Scientist: A phenylalanine sits in a loop of our target, at a site rich in lysines. The protein is a flavodoxin domain-containing protein from Methanobrevibacter, possibly just one domain of it, and we start from a 92-residue minibinder.

Target: MRTLIIYDKINSNAENLSKEILDNINCEFKRAFPVKKAKDTCLLKYDFIILGGSIKRGNIPGNLKRYVKRNIKTLKGKNFALFIICYDREKVDKYFYKSFSKELVSASYTKKYFLERNKSGIFNNKNKMDSDEIKKLNKKNVKELINEINEMNDNFKNHNN

Starting binder: MTLDEALKNPAFRAVMAQAQAEVQGDEIDEDDPMTEDQMREFIADLFPPEANLRALLAMLKEAMPGLDEDEFRAGFGQAYREVRERDRRLLQ

Predicted structure:
């Protein structure tokens, strides 16, 4: 299965997560790019797409959001997964729907969220989980995502033999 | 000054950009300023707890010494209710 990961930007938590996923999926052909380097035609070269970014101002970054919007029809014709990185687990569904639309979220093979803590010294942190609880949750969610992609790859090999 | 008028005010917008950058640990992007809708969303997500509202008002009082605190609190409450209603409809 040819697998492409498109993440928001270099030097980001989404890039680090994308590299971890890339290193642990068993796909024979796999690539990860920041959205700045992803052409629309890149989607045609892959069987499975993974899209993800950090939530800022209630959404994924604007360039990733625009990329997703103009490619919705192509993405719906493929198997794909979504991920977000956010501060407030109580708003995860809102973040997915605003970032990707209800249409694309409903059509996704799977979606996962990951937590980070606010770094503000002036405003109280919205995430009530401590750092160890966050690490445990994020580790569980990335393992589940990797396993689900590997299951899709195994099914893909069986059907394309 | 009402919240609707404040959303267009340069001093108010600068405080909102700074507050958003503080929460997200980001730098302010002057080429991609917050929209009025993004500012309403930020206010709604910042509140509660009340301590965050007080912190925002303290920043605003420093930048806008003549602001009407009661009028801003009322506007913030309205923004919170509007965003909560939008979220309820989105999540149905």
């Amino acid at each position: 299965m040819r697998t492409l990961i498109i993440y928001d930007k270099i030097n980001s938590n989404a890039e680090n997560l994308s590299k971890e996923i890339l290193d642990n999926i068993n796909c024979e052909f796999k690539r990860a790019f920041p959205v700045k380097k992803a052409k629309d035609t890149c989607l045609l070269k892959y069987d499975f797409i993974i899209l993800g970014g950090s939530i800022k101002r209630g959404n994924i970054p604007g360039n990733l959001k625009r990329y997703v919007k103009r490619n919705i029809k192509t993405l719906k014709g493929k198997n794909f997964a979504l991920f977000i990185i956010c501060y407030d687990r109580e708003k995860v569904d809102k973040y997915f729907y605003k970032s990707f639309s209800k249409e694309l979220v409903s059509a996704s093979y799977t979606k996962k969220y990951f937590l980070e803590r606010n770094k503000s010294g002036i405003f109280n942190n919205k995430n009530k989980m401590d750092s160890d609880e966050i690490k445990k949750l994020n580790k569980k969610n990335v393992k589940e995502l990797i396993n689900e992609i590997n299951e899709m790859n195994d099914n893909f090999k069986n059907h394309n033999n | 000054m009402t919240l609707d008028e404040a959303l267009k005010n340069p001093a108010f917008r600068a405080v909102m950009a700074q507050a958003q950058a503080e929460v997200q640990g980001d730098e302010i992007d002057e080429d991609d300023p917050m929209t009025e809708d993004q500012m309403r969303e930020f206010i709604a997500d910042l509140f509660p707890p009340e301590a965050n509202l007080r912190a925002l008002l303290a920043m605003l009082k420093e930048a806008m010494p003549g602001l009407d605190e009661d009028e801003f609190r009322a506007g913030f409450g309205q923004a919170y209710r509007e965003v909560r209603e939008r979220d309820r409809r989105l999540l149905q």

How do they meet?

Colleague: That residue is the target's Phe123, and side chains from binder helices 2, 3 and 4 gather around it. Nearby, binder acids face the target's Lys56 and Lys94. Every structure and verdict here comes from computation, with no affinity measured. Each mutant is compared with the parent sequence, meaning the best binder design so far.

Scientist: Take p.Asp26Glu. The binder's Asp26, in a loop, lies against target Lys56 and forms a salt bridge with it. What does a longer acid do?

Colleague: The mutant is expected to bind about as well, so the parent sequence stays. Glu26 reaches target Lys9 as well as Lys56, while binder Leu90 loses touch with target Lys94. The added charge pair brings no evident net gain.

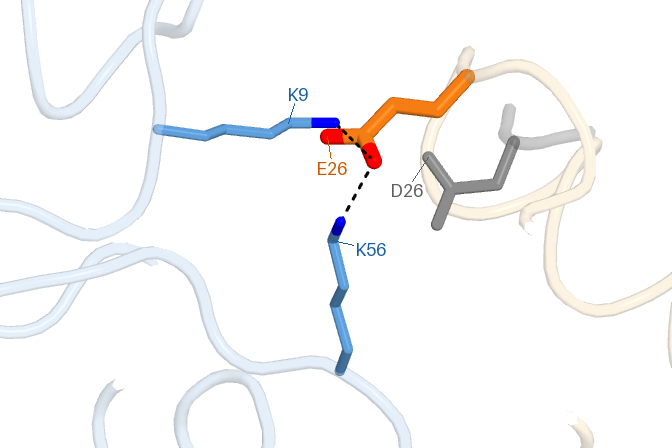
The p.Asp26Glu site with target Lys9 and Lys56, showing the old side chain in gray, the new one in orange and target residues in blue. These views use one predicted model apiece and draw its polar contacts as dashes; the discussion ignores those that don't recur across predictions.

Scientist: Next is p.Glu22Asp+p.Gln24Asp+p.Ile28Val+p.Gln38Glu. In helix 2, Glu22 rests on target Ile122 and Phe123, and Gln24 meets target Tyr87, hydrogen-bonding through its own backbone. Loop residue Ile28 has no lasting partner, and Gln38 in helix 3 leans on target Arg57.

Colleague: This is expected to be a stronger binder, and it becomes the parent sequence. Asp22 makes a backbone-to-backbone hydrogen bond with target Ser120, Asp24 hydrogen-bonds with target Lys56 and Arg57, and Glu38 forms a salt bridge with that arginine. Val28 stays out of the interface. Extra negative charge plausibly suits this basic patch, but no single mutation can take the credit.

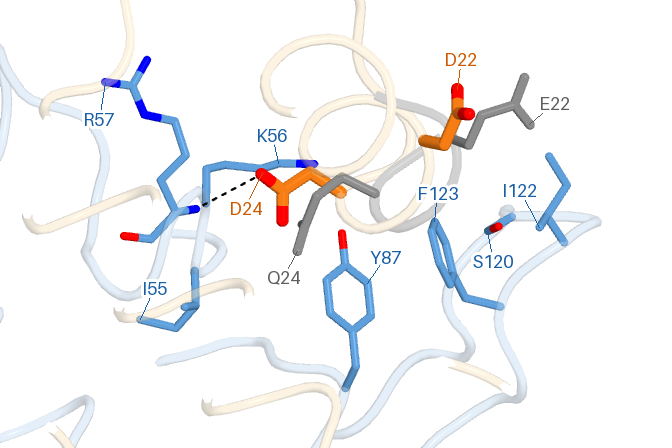
The p.Glu22Asp and p.Gln24Asp sites with target Lys56, Arg57, Tyr87, Ser120, Ile122 and Phe123.

Scientist: And p.Pro49Asp? The binder's Pro49, in the loop after helix 3, only grazes target Lys126.

Colleague: A stronger binder is expected, and Asp49 is carried forward. It hydrogen-bonds to target Asn124, which a proline side chain cannot do. That bond probably helps, even though other contacts disappear, including the salt bridge from binder Asp45 to target Lys94.

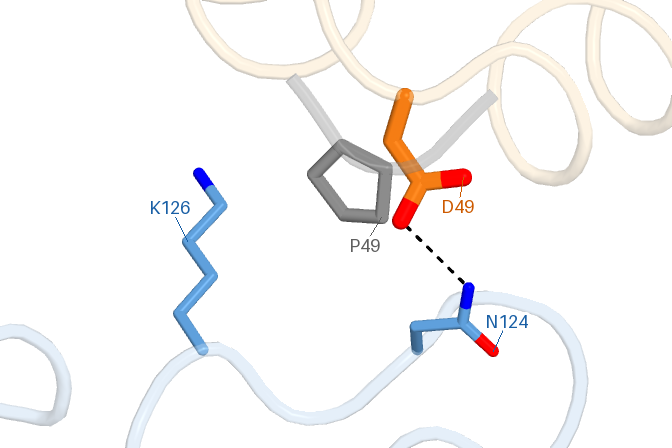
The p.Pro49Asp site with target Asn124 and Lys126.

Scientist: In helix 4, Leu56 is at the very edge of contact with target Phe123. What about p.Leu56Ile?

Colleague: Predicted binding is essentially unchanged, so leucine stays. Ile56 does settle against the ring, but swapping one bulky hydrophobic residue for another seems to matter little here.

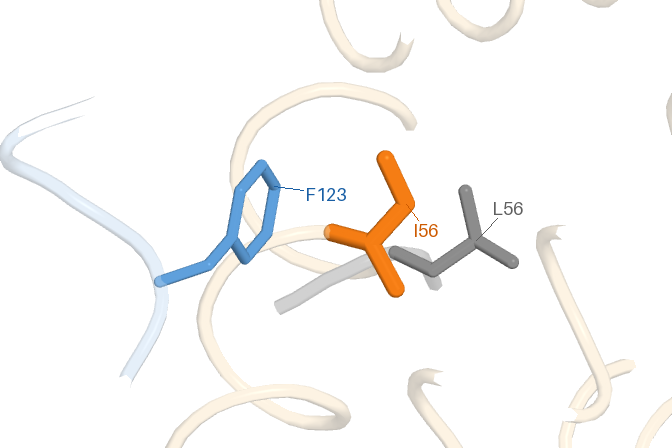
The p.Leu56Ile site with target Phe123.

Scientist: Then p.Glu38Leu, at the helix 3 residue that lies along target Arg57 and pairs with its charge.

Colleague: That mutant is expected to be a much weaker binder. Leu38 hardly reaches the arginine, and the backbone of binder Pro33 loses its hydrogen bond to it too. Leucine is similar in size but uncharged, so the carboxylate is probably what holds Arg57 in place.

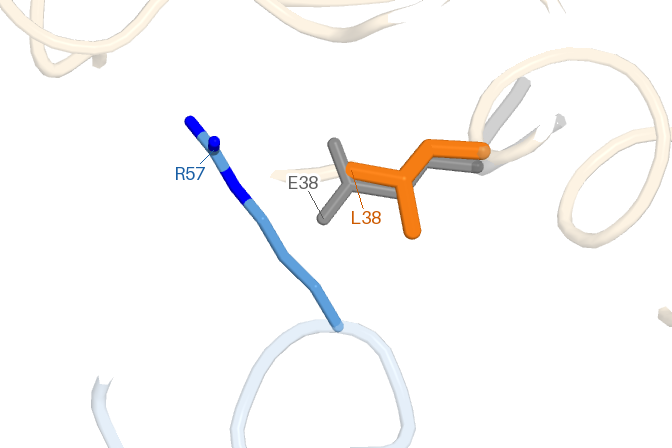
The p.Glu38Leu site with target Arg57.

Scientist: How does p.Val23Ala fare? Val23 in helix 2 touches target Phe123.

Colleague: No real difference in binding is expected, and the parent sequence stands. Ala23 only skims target Asn118, Ser120 and Phe123, and binder Asp24 loses its hydrogen bonds. Meanwhile binder Phe42 meets Phe123 and Met34 meets target Arg57, which may compensate.

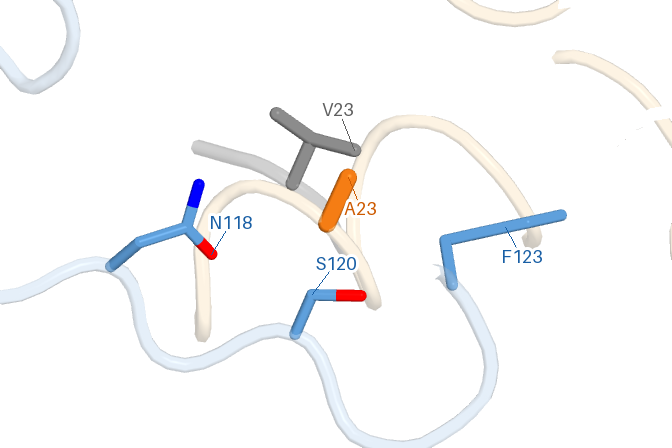
The p.Val23Ala site with target Asn118, Ser120 and Phe123.

Scientist: Asn52 in helix 4 sits against target Phe123 and Asn124, and hydrogen-bonds to the Asn124 backbone. What happens with p.Asn52Met?

Colleague: The prediction is a far weaker binder. Met52 touches target Phe123, Asn125 and Lys126, but the hydrogen bond is gone. The asparagine amide likely fixes the position of this target loop in a way that nonpolar contact cannot.

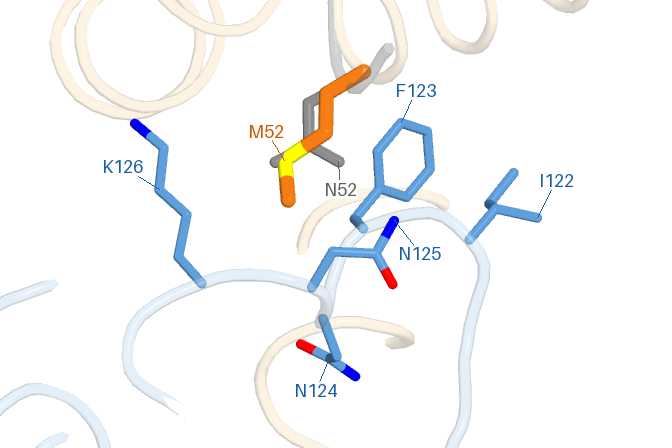
The p.Asn52Met site with target Phe123, Asn124, Asn125 and Lys126.

Scientist: Consider p.Leu56Asp+p.Val83Ser+p.Leu91Lys+p.Gln92Met. Leu56 brushes target Phe123, and Val83 in helix 5 brushes target Lys94. Leu91 lies on target Asp93, Lys94 and Tyr97, and the terminal Gln92 backbone hydrogen-bonds to target Lys102.

Colleague: Together they are expected to make a much weaker binder. The mutant cannot be placed reliably on the target, so there are no new contacts to interpret. Replacing hydrophobic residues with polar ones may disturb the fold or the interface, but the individual effects can't be separated.

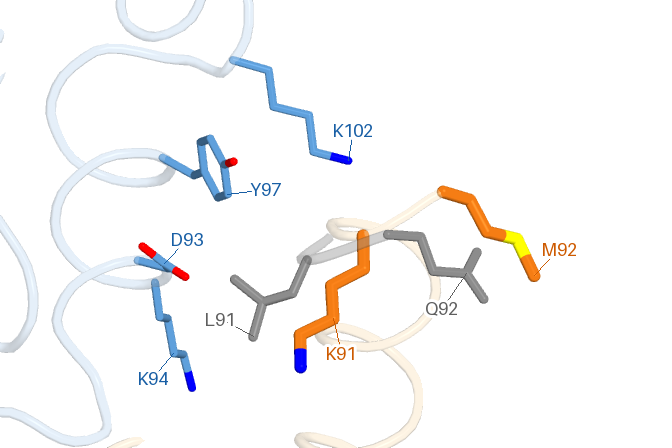
The p.Leu91Lys and p.Gln92Met sites with target Asp93, Lys94, Tyr97 and Lys102.

Scientist: What about p.Asp26Glu in the current parent sequence, where Asp26 makes only glancing contact with target Lys56?

Colleague: This time it is expected to be a stronger binder, and Glu26 joins the parent sequence. It lies against Lys56 and forms salt bridges with that residue and target Lys9. Earlier, aspartate already paired with Lys56. Here it falls short, so the extra methylene probably has more to offer. The same mutation can fare differently once its neighbours change.

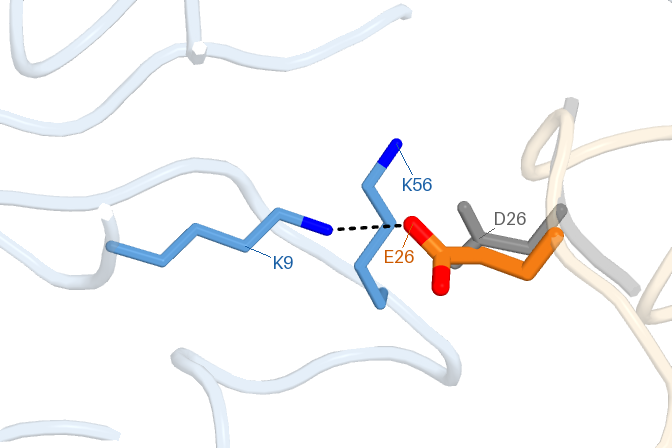
The p.Asp26Glu site with target Lys9 and Lys56.

Scientist: Now p.Asp22Arg+p.Glu26Asp+p.Leu56Ile+p.Leu91Met. Asp22 has its backbone bond to target Ser120, and Glu26 bridges target Lys9 and Lys56. Leu56 is just within reach of target Phe123, and Leu91 rests on target Asp93 and Tyr97.

Colleague: We expect a weaker binder, so none is kept. Arg22 lies on target Ile122 without the Ser120 bond, and Asp26 touches Lys56 without the salt bridges. Ile56 meets Phe123 as binder Met59 leaves it, and Met91 adds target Lys94. Undoing Glu26 probably contributes, given the previous mutant, and arginine may be unwelcome among so many lysines.

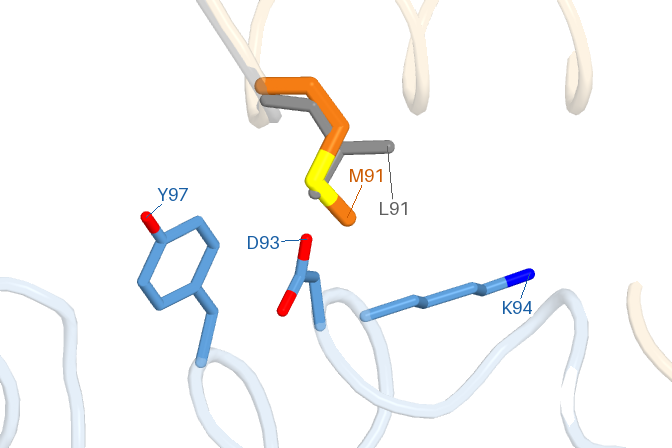
The p.Leu91Met site with target Asp93, Lys94 and Tyr97.

Scientist: And p.Asn52Val, replacing the asparagine that touches target Phe123 and bonds to the target's Asn124 backbone?

Colleague: A much weaker binder is the expectation. Val52 keeps only the Phe123 contact, and backbone hydrogen bonds from binder Asp22, Pro33 and Asp45 go as well. Methionine and valine differ in shape, yet both lack the amide, which supports the idea that its hydrogen bond matters.

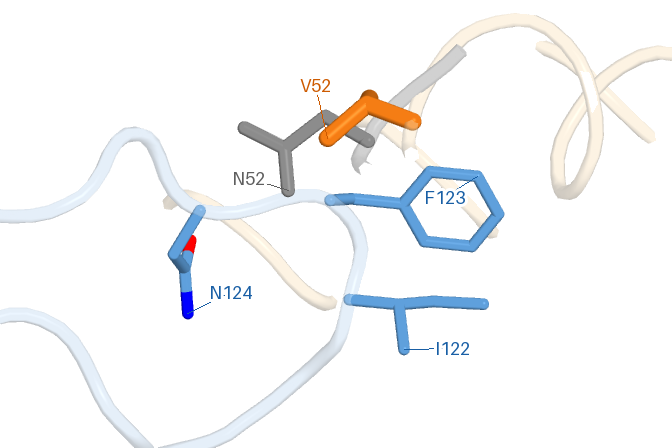
The p.Asn52Val site with target Ile122, Phe123 and Asn124.

Scientist: Leu46 in helix 3 also presses against target Phe123. What does p.Leu46Ile do?

Colleague: It is expected to be neither a stronger nor a weaker binder, and Leu46 is retained. Ile46 keeps the ring contact, and binder Asp22 trades its backbone bond to target Ser120 for a side-chain one. Either aliphatic shape appears adequate.

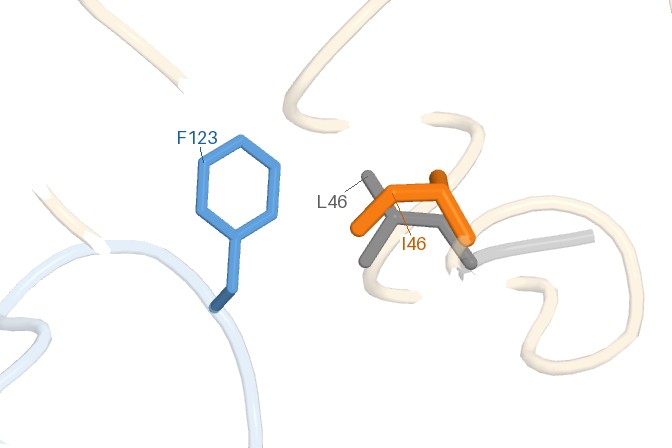
The p.Leu46Ile site with target Phe123.

Scientist: How about p.Ala55Leu? Ala55 in helix 4 is another neighbour of target Phe123.

Colleague: This one is expected to be a weaker binder. Leu55 touches target Ile122 as well as Phe123, but backbone hydrogen bonds to target Ser120, Arg57 and Lys126 are lost. The larger side chain may nudge the binder out of its seat, so more contact at one spot can cost contacts elsewhere.

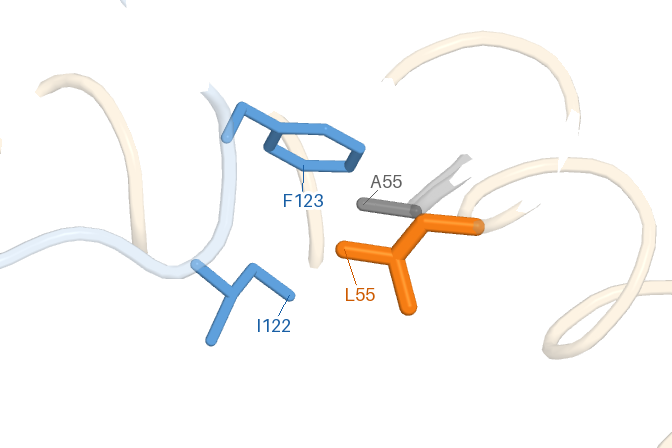
The p.Ala55Leu site with target Ile122 and Phe123.

Scientist: Back at Leu46, against target Phe123, what comes of p.Leu46Pro?

Colleague: Proline is expected to make it a far weaker binder. Pro46 still touches the ring, but binder Ala19 and Val23 lose it. Since isoleucine is tolerated, the likely cause is the backbone: proline lacks the amide hydrogen a helix needs, and may distort the pocket.

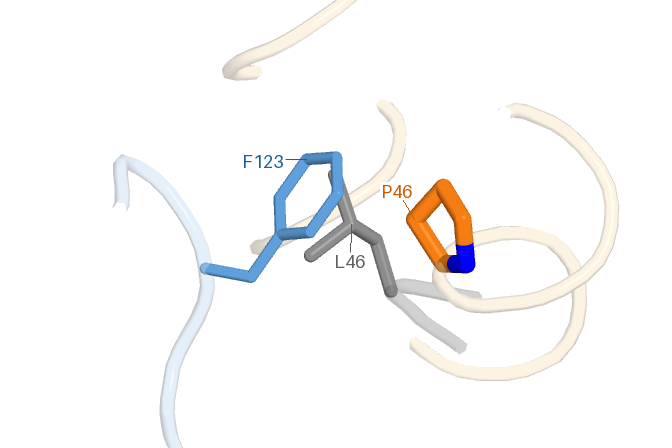
The p.Leu46Pro site with target Phe123.

Scientist: Gly25, in the loop after helix 2, has only faint contact with target Lys119. And p.Gly25Leu?

Colleague: It is predicted to be a much weaker binder. Leu25 lies against Lys119, but nearby the binder's Asp22, Val23 and Asp24 lose contacts with target Ser120, Tyr87 and Lys56, respectively. Glycine may permit a turn, or a close approach, that leucine cannot manage.

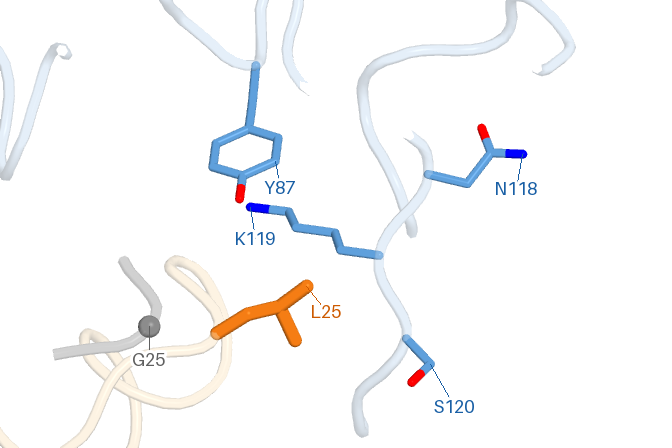
The p.Gly25Leu site with target Tyr87, Asn118, Lys119 and Ser120.

Scientist: What of p.Leu56Pro, at the helix 4 leucine that just reaches target Phe123?

Colleague: Expect a far weaker binder. Pro56 touches target Ile122 instead, binder Ala19 leaves Phe123, and hydrogen bonds from binder Asp22 and Asp49 vanish. Proline probably bends the helix, besides removing hydrophobic bulk.

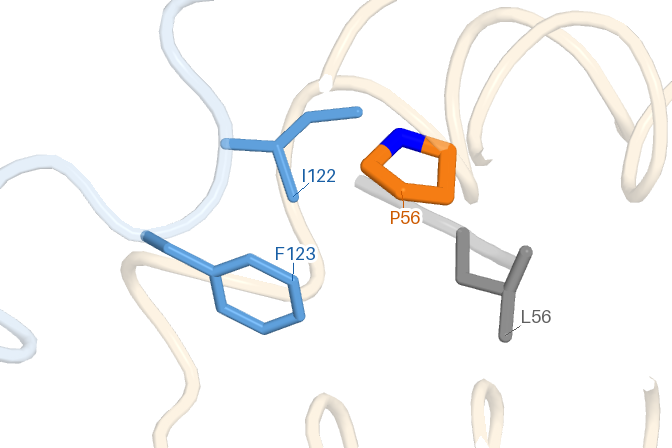
The p.Leu56Pro site with target Ile122 and Phe123.

Scientist: Glu41 in helix 3 forms salt bridges with target Lys94 and Lys98. What is the verdict on p.Glu41Lys?

Colleague: The mutant is expected to be a much weaker binder, and no dependable arrangement of the complex emerges. Reversing the charge presumably turns attraction to those lysines into repulsion.

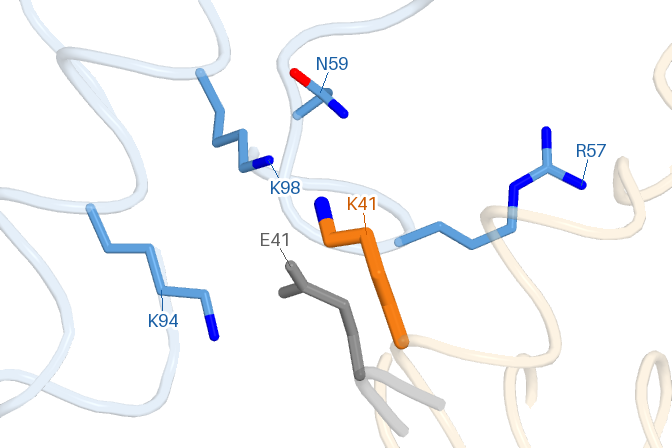
The p.Glu41Lys site with target Arg57, Asn59, Lys94 and Lys98.

Scientist: And p.Leu56Ala, shortening that leucine on the fringe of target Phe123?

Colleague: A far weaker binder is predicted. Ala56 grazes the ring much as leucine does, so direct contact doesn't explain it. Farther off, binder Asp22, Val23 and Asp24 lose contacts. With isoleucine tolerated but alanine and proline not, bulk here probably supports the binder's own core and keeps helix 2 in position.

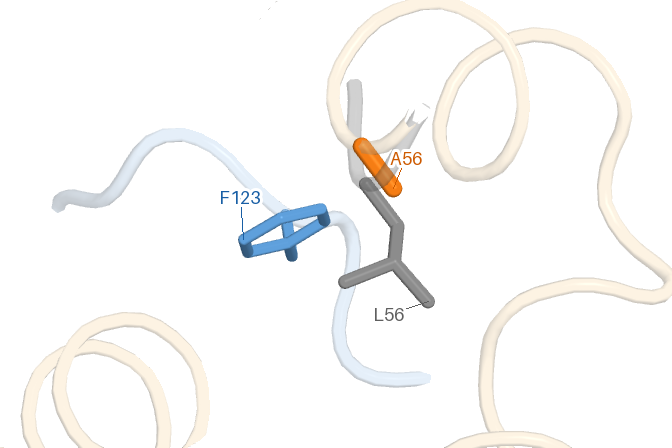
The p.Leu56Ala site with target Phe123.

Scientist: Which design comes out best overall?

Colleague: The one carrying p.Glu22Asp+p.Gln24Asp+p.Asp26Glu+p.Ile28Val+p.Gln38Glu+p.Pro49Asp. It is expected to be a much stronger binder than the starting design, and its interface is modelled with confidence.

Final binder: MTLDEALKNPAFRAVMAQAQADVDGEEVDEDDPMTEDEMREFIADLFPDEANLRALLAMLKEAMPGLDEDEFRAGFGQAYREVRERDRRLLQ

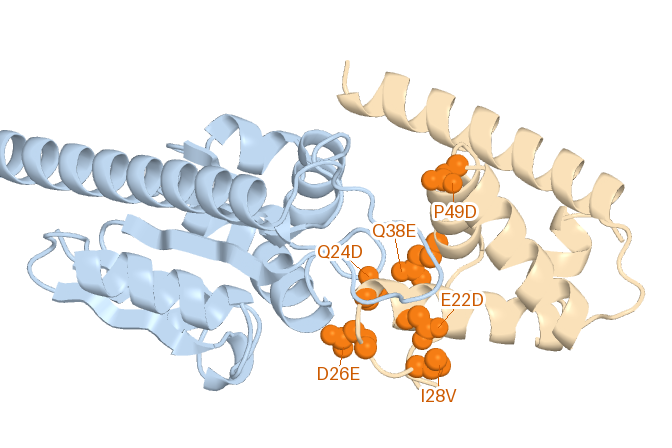
The whole final complex, with the target in pale blue, the binder in pale orange and side chains that differ from the start as orange spheres.

Scientist: So what does this target want from a binder?

Colleague: The predictions favor a snug hydrophobic pocket for target Phe123, lined by binder Ala19, Val23, Leu46, Ala55 and Met59. Position 55 does better small, while 56 needs leucine or isoleucine behind the pocket. Alanine at 23 and isoleucine at 46 are tolerated. At the rim, binder Asn52 and Asp49 supply hydrogen bonds to target Asn124.

Around that, they favor acids that reach the target's positive charges: Glu26 for Lys9 and Lys56, Glu38 for Arg57, and Glu41 for Lys94 and Lys98. Binder Asp45 and Asp87 also pair with lysines, and Leu90 and Leu91 cover target Tyr97, though none of these is tested alone.

They disfavor a positive charge at binder position 41, hydrophobic replacements at 38 or 52, a bulky residue in place of Gly25, and proline in the helices around the pocket.